# A minibinder on the surface of a cytochrome c domain

The starting design was an 80-residue minibinder that rested its second and fourth helices, along with one loop, against a cytochrome c domain-containing protein from Alphaproteobacteria. All structures and binding outcomes described here were predicted by computation, and none was measured.

Target sequence, possibly a single domain of the protein: MLAIAGSAQAQDCAPQAFAPCQACHALTPDAGTRPGPQLAGVVGRPVAGDPGFDYSPALRTARDRGDVWTRDRLDTFLSDPEAMYPGLWMGSPPIRDANLRSALLCVLERGR

Starting binder: QSSLNLSKEEKVLLKAYLLLKEKGIDVSKLEDMTEIVEEMYEYFKRPEVIEEMKANGVDYTNINKGIQKMMHVARIVARQ

Backbone model:
Amino acid sequence: MLAIAGSAQAQDCAPQAFAPCQACHALTPDAGTRPGPQLAGVVGRPVAGDPGFDYSPALRTARDRGDVWTRDRLDTFLSDPEAMYPGLWMGSPPIRDANLRSALLCVLERGR
Amino acid sequence: QSSLNLSKEEKVLLKAYLLLKEKGIDVSKLEDMTEIVEEMYEYFKRPEVIEEMKANGVDYTNINKGIQKMMHVARIVARQ
Repeated sequence: MLAIAGSAQAQDCAPQAFAPCQACHALTPDAGTRPGPQLAGVVGRPVAGDPGFDYSPALRTARDRGDVWTRDRLDTFLSDPEAMYPGLWMGSPPIRDANLRSALLCVLERGR
Repeated sequence: QSSLNLSKEEKVLLKAYLLLKEKGIDVSKLEDMTEIVEEMYEYFKRPEVIEEMKANGVDYTNINKGIQKMMHVARIVARQ
């Protein structure tokens, strides 16, 4: 196939944006243990919803009160995780670039 | 001049952050996260690091948790 895959260039998602997140997060439910929880199907799931992962107390409290990862909640979370859940253990820096957050949310919604 | 009152656990974890800094790795850059995690997996497997963690009562049996907490300490320190 010599044709350039130019027909795949016009996507809202930017899968490469998630590459740094994969250091801590798998996009599949069976990826072995990592520093962060797997994120397959995370949009629509309870916060701290993976029973096999040891979440920080801040996220366990959010789970117990019924918080759900909506797209809007994830967008706010990515912009400043410590502000949303003070004391959480996720060490990611705030993602202040809205275009980057949109690309990440697209990946999380698609699962890849 | 700056003085942070770090617990024993935080002081142990701070050494991991200092190793990253010595190697020129910036914990505030999302793009470096893969390298950070790879370095930390190797660091926390070192026998001398495990012995220091034991000596200070720090949980050395869950490397993923150690990385989580180190990243939290690093973020706090880097914001100073």

On one side of the interface, binder L30 reached from the loop to target P20 and I95, while M33 and V37 of binder helix 2 lay against target P20 and A23, respectively. On the other, helix 4 faced the target's loops. Binder N64 hydrogen-bonded to target T33, and binder Q68 to the backbone of target P35, a proline also met by binder I67. Binder K65 formed a salt bridge with target D54 and joined its neighbours Q68 and K69 around target W89.

## Helix 2 and the preceding loop

The first step, M33I in helix 2, scored about level with the starting design and was not kept. Methionine had rested on target P20, whereas isoleucine only grazed P20 and A23, and binder K65 lost its contact with target W89. The shorter, branched side chain was apparently tolerated despite the looser fit.

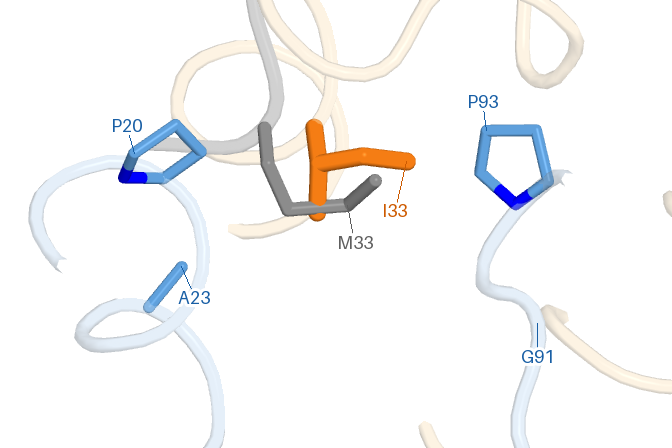
Binder M33I beside target P20, A23, G91 and P93, with the old side chain in gray, the new one in orange and target residues in blue. Throughout, dashed lines are the polar contacts of just the one model drawn; some don't hold up in repeat predictions, and the text doesn't count them.

With S28V in the loop, the binder scored below the starting design. Serine had made glancing contact with target P93, and the valine variant could not be placed reliably. A branched, nonpolar residue may have suited the loop poorly, but there were no dependable contacts to support an explanation.

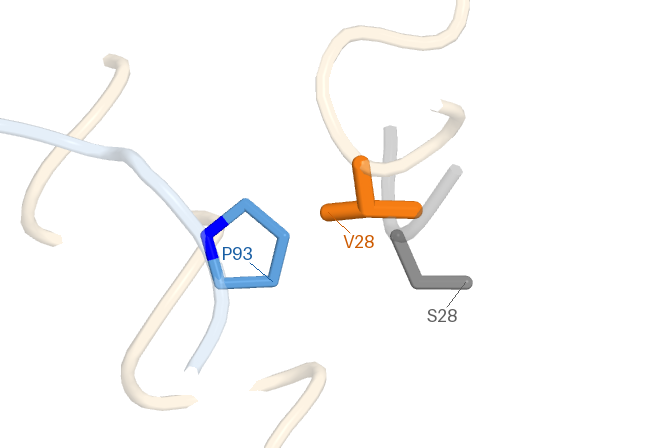
The binder substitution S28V near target P93.

## Helix 4 against the target's loops

The paired substitution N64Y/R75I came out roughly even with the starting design, which remained the current lead. Tyrosine lay along target T33, R34 and P35 but lacked asparagine's hydrogen bond to T33. Isoleucine settled on target G91, which arginine had only brushed, and binder M33 gained contact with target A23. Added packing may have offset the lost bond, though the two effects could not be separated.

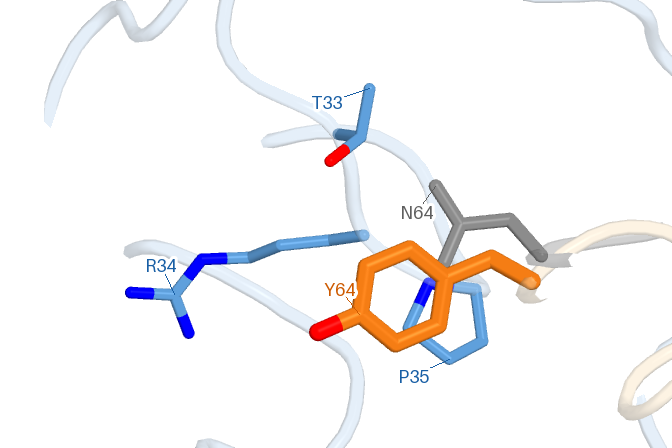
Binder N64Y alongside target T33, R34 and P35.

M71F came out ahead in the prediction and became the current lead. Where methionine had scarcely reached target G91, phenylalanine lay against it. Glycine leaves its backbone accessible, and a flat aromatic ring plausibly covered that surface better than a flexible chain. Other contacts appeared too: binder R75 hydrogen-bonded to the backbone of target L88, binder R79 formed a salt bridge with target E82, and binder M33 met target A23.

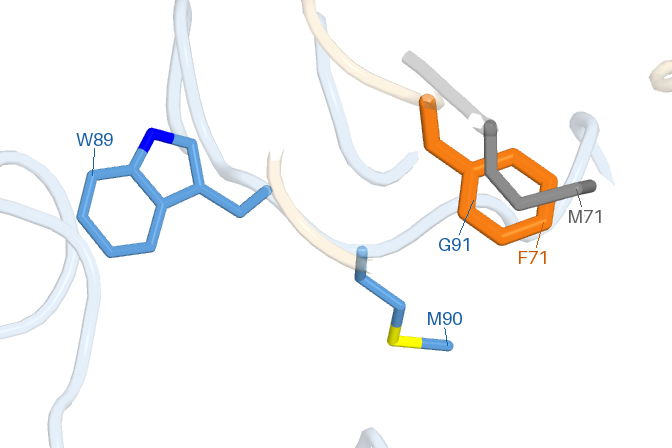
Binder M71F with target W89, M90 and G91.

## The rim of the binder's loop

V27A scored below the current lead. Both valine and alanine made only marginal contact with target G91, but binder M33 lost its contact with target A23. Valine's extra bulk may therefore have served mainly to support the loop and the helix that follows it.

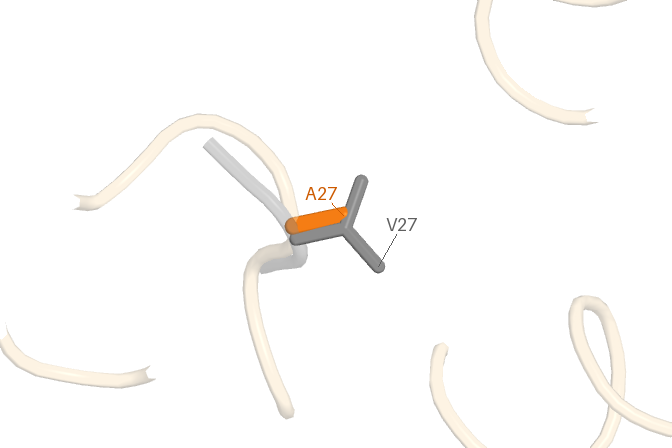
Binder V27A, with no target residue close enough to be drawn.

The charge reversal E31K also came out behind. Glutamate had skimmed target P20, whereas lysine found no lasting partner, and binder M33 again slipped from target A23. No salt bridge to the target was broken, so the cost was probably indirect. An acidic residue near the start of a helix can stabilize it, which may have applied here.

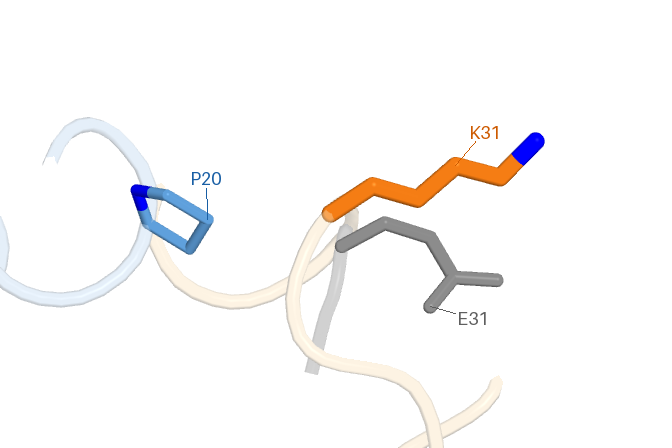
The binder substitution E31K near target P20.

## Around the target's tryptophan

Q68G, in helix 4, scored above the current lead and was carried forward with M71F. Glutamine had hydrogen-bonded to the backbone of target P35 and touched P35, F53 and W89, while glycine retained only a faint contact with W89. These losses did not explain the gain, particularly as glycine usually weakens a helix. Perhaps glutamine had crowded the site, or its bond had not repaid the cost of burying a polar group.

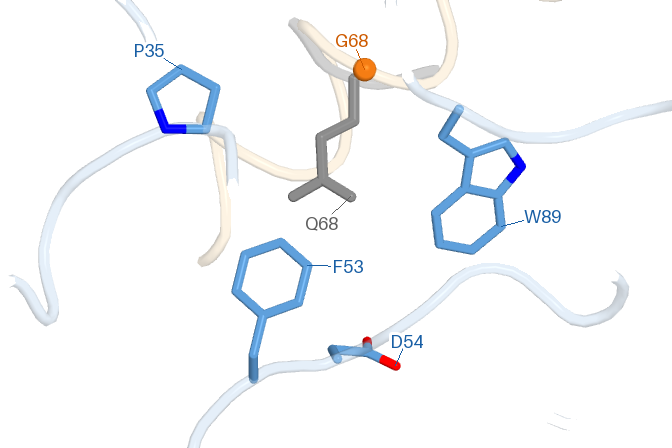
Binder Q68G among target P35, F53, D54 and W89.

One helical turn along, H72R fell far behind the new lead in the prediction. Arginine rested on target G87 just as histidine had, and binder M33 lost contact with target A23. The longer, charged side chain thus found no additional partner in this variant, although such modest changes hardly accounted for the size of the drop.

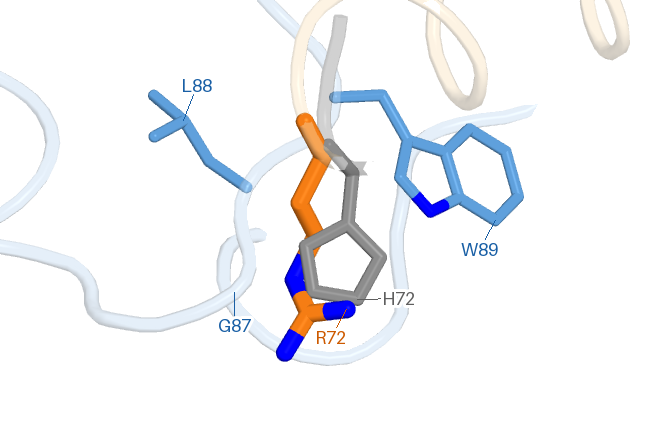
Binder H72R beside target G87, L88 and W89.

## The patch at target P20 and P93

Placing proline in the loop, S28P, left the design scoring below the current lead. Proline lightly touched target G91 as well as P93, which serine had already grazed. Meanwhile binder Y41, which lay against target P35 in the lead, lost that contact. Since valine had also fared poorly here, the loop may have depended on a small, polar and conformationally permissive residue.

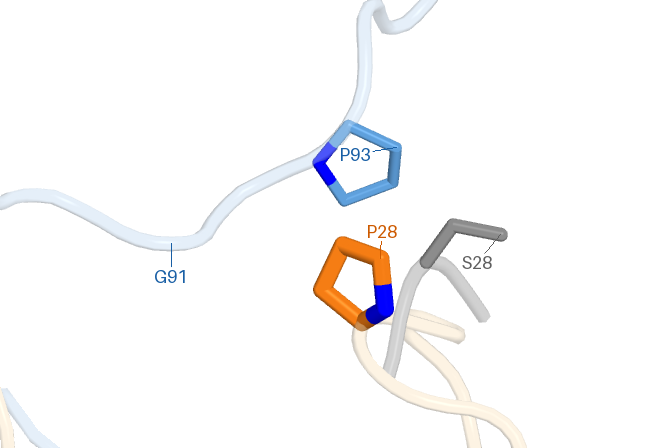
Binder S28P near target G91 and P93.

M33Y scored far below the current lead. Methionine had fitted against target P20 and A23, whereas tyrosine brushed these and G91, S92 and P93 without settling on any. Binder Y41 left target P35, and binder N64 lost the hydrogen bond it made in the lead to the backbone of target R34. Given the earlier tolerance of isoleucine, the ring was probably too bulky for this site.

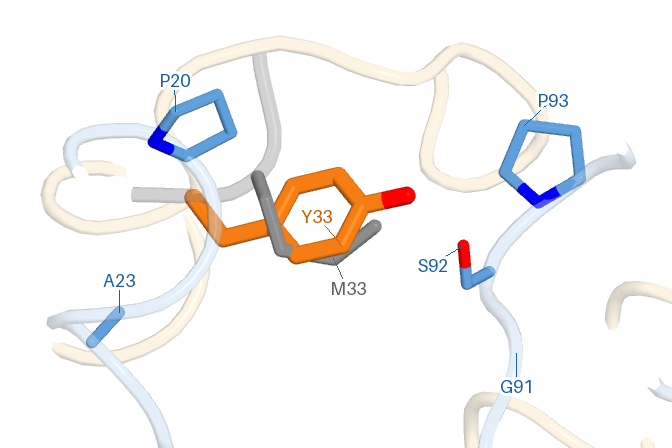
Binder M33Y with target P20, A23, G91, S92 and P93.

## From target P35 to target E82

In the next step, N64T/G68I came out far behind. Threonine kept contact with target P35 but gave up asparagine's packing and backbone hydrogen bond at R34. Isoleucine filled the space against target P35 and W89, and binder Y41 gained a hydrogen bond to the backbone of target T33. Renewed crowding at binder position 68 would fit the glycine result, but either substitution could have been responsible.

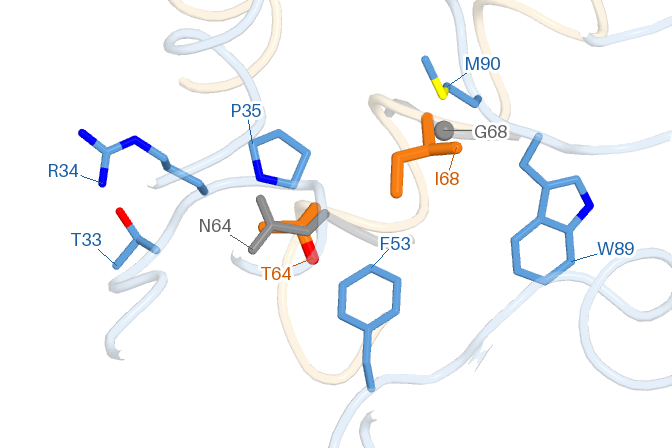
Binder N64T/G68I amid target T33, R34, P35, F53, W89 and M90.

L30P/H72R likewise scored far below the current lead. Leucine had nestled among target P20, P93 and I95, and histidine against target G87, but the variant's position on the target was too uncertain to assign contacts. Losing a hydrophobic anchor was a plausible cost. However, H72R alone had already caused a large drop, so proline's share was unknown.

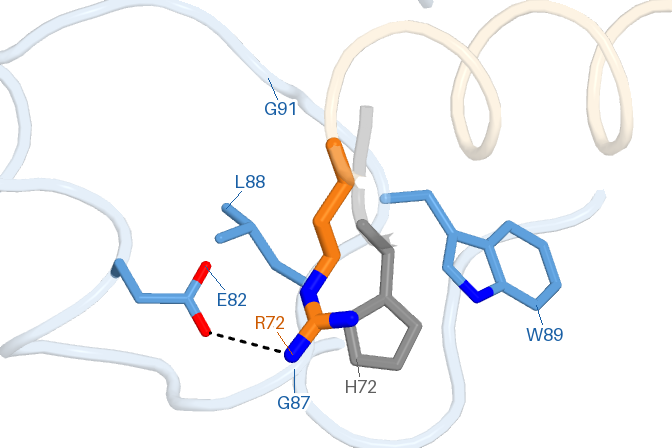
The H72R substitution of this binder pair, with target E82, G87, L88, W89 and G91.

R75V put the design far behind in the prediction. In the current lead, arginine formed a salt bridge with target E82 and hydrogen bonds to the backbone of L88 and M90. Valine offered only packing against target G91. Binder Y41, N64 and K65 also lost interactions with target P35, R34 and D54, respectively. Arginine had lacked its polar network in the starting design, which may explain why N64Y/R75I was tolerated there.

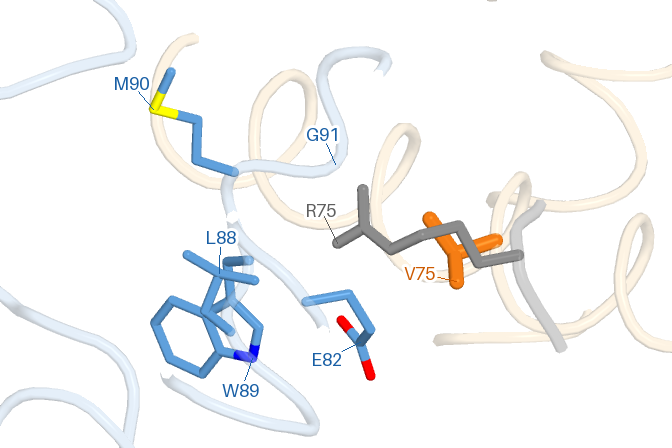
Binder R75V facing target E82, L88, W89, M90 and G91.

The combination T34D/R75L also scored far below the lead. In binder helix 2, threonine had grazed target A19 and A23, and aspartate grazed only A23. Leucine hardly reached target E82 and could not reproduce arginine's polar bonds, while binder Y41 parted from target P35. The missing arginine was the likelier cause in view of R75V, though aspartate may have contributed.

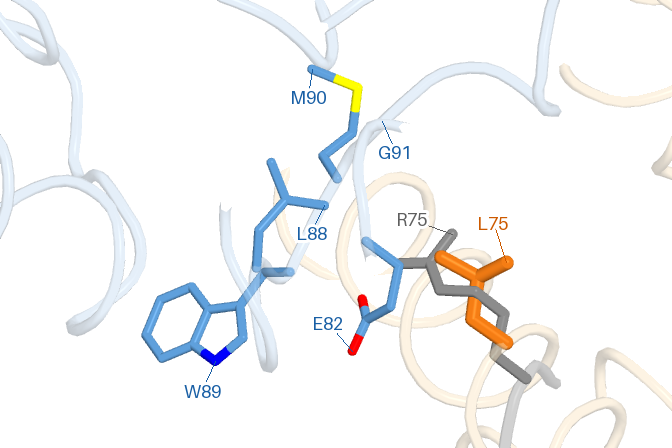
The R75L substitution of this binder pair, near target E82, L88, W89, M90 and G91.

## The target loop from T33 to P35

N64Q, which lengthened the side chain by one methylene, came out behind the current lead. Glutamine preserved the hydrogen bond to the backbone of target R34 and the packing against R34 and P35. Binder V37 gained contact with target P35 and binder Y41 bonded to the backbone of target T33, but binder K65 lost target W89. Accommodating the longer amide may have shifted the helices unfavorably.

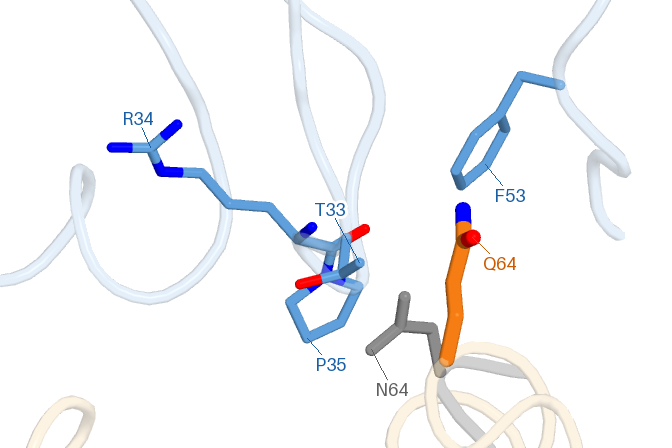
Binder N64Q beside target T33, R34, P35 and F53.

Trimming helix 2 with Y41A gave a design that scored far below the lead. Tyrosine had lain against target P35, and alanine made no persistent contact. Binder V37 and I63 now met that proline and binder N64 met target F53, but binder M33 and K65 lost target A23 and W89, respectively. Aromatic rings pair well with proline, and the replacement contacts apparently did not compensate.

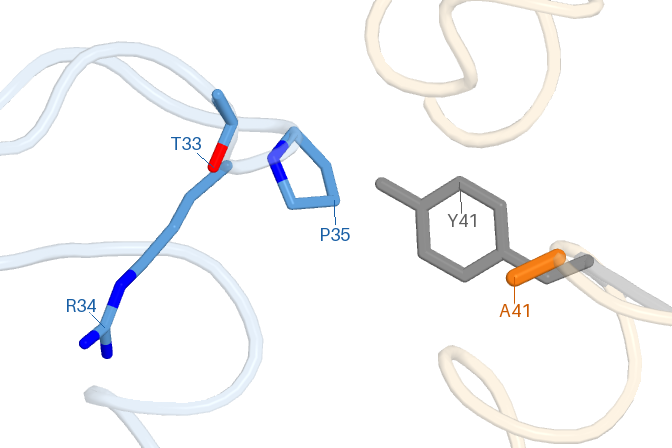
Binder Y41A opposite target T33, R34 and P35.

## Along the target loop from G87 to P93

S28V, now made on the M71F/Q68G lead, came out far behind in the prediction. Valine, like serine, only skimmed target P93, yet binder M33 lost target A23 and binder Y41 lost target P35. This suggested that a change in the loop could disturb the seating of helix 2.

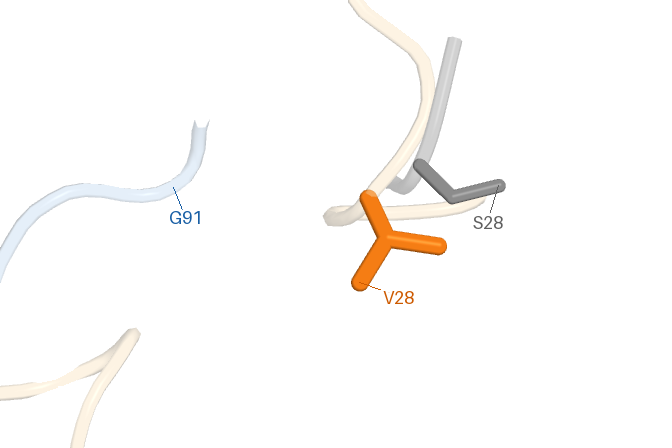
The binder substitution S28V near target G91.

G66N/H72R scored above the current lead, and both substitutions were kept. Arginine retained histidine's contact with target G87 and also reached W89, whose aromatic ring is a suitable partner for a cationic side chain. Neither glycine nor asparagine at binder position 66 held a steady target contact. Because H72R alone had scored far below the same lead, G66N made the difference in this pairing, perhaps by steadying helix 4. Whether it would help without the arginine was not tested.

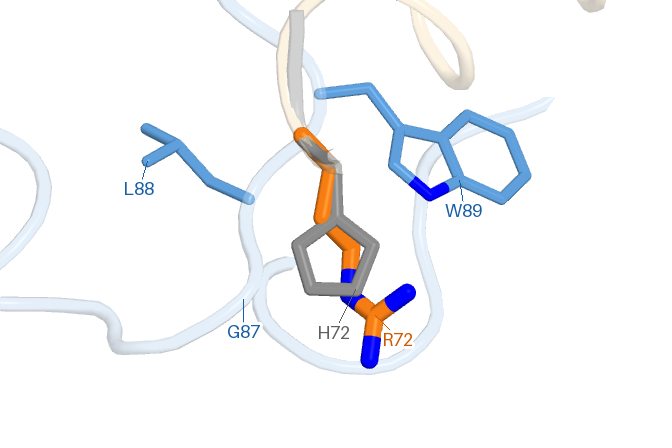
The H72R substitution of this binder pair, beside target G87, L88 and W89.

## The interface as a whole

The best design carried G66N/Q68G/M71F/H72R. It scored far above the starting design, and its interface was predicted with confidence.

Final binder: QSSLNLSKEEKVLLKAYLLLKEKGIDVSKLEDMTEIVEEMYEYFKRPEVIEEMKANGVDYTNINKNIGKMFRVARIVARQ

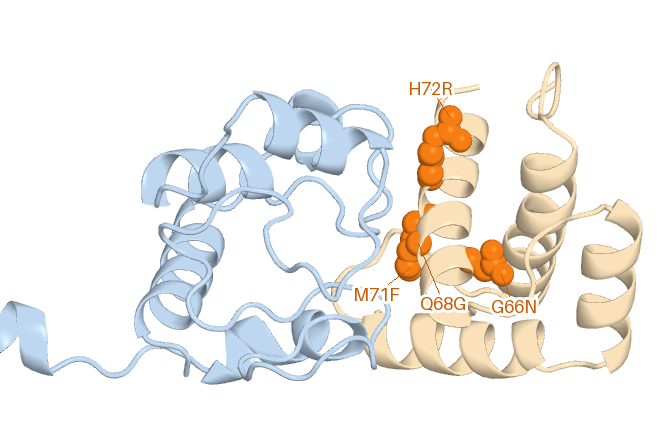
The whole final complex, with the target in pale blue, the binder in pale orange and side chains that differ from the start as orange spheres.

The predictions favored a binder that covered the target's prolines with well-fitted side chains: binder L30 against target P20, P93 and I95, a moderately sized nonpolar residue such as binder M33 against target P20 and A23, and the aromatic binder Y41 against target P35. Binder V37 and I67 added packing but were never varied.

Along binder helix 4, they favored asparagine at 64 for the backbone of target R34, glycine at 68, phenylalanine at 71 over target G91, and arginine at 75 for target E82 and the backbone of L88 and M90. Arginine at binder position 72 was favored only alongside N66. Binder K65, K69 and R79 engaged target D54, W89 and E82, respectively, although no substitution tested their worth.

On the binder, the predictions argued against a bulky ring at 33, truncation at 27 or 41, a longer amide at 64, valine or proline at 28, lysine at 31, and a nonpolar replacement for R75 once its polar network had formed. Proline at 30, aspartate at 34 and isoleucine at 68 were also suspect, but appeared only in paired substitutions.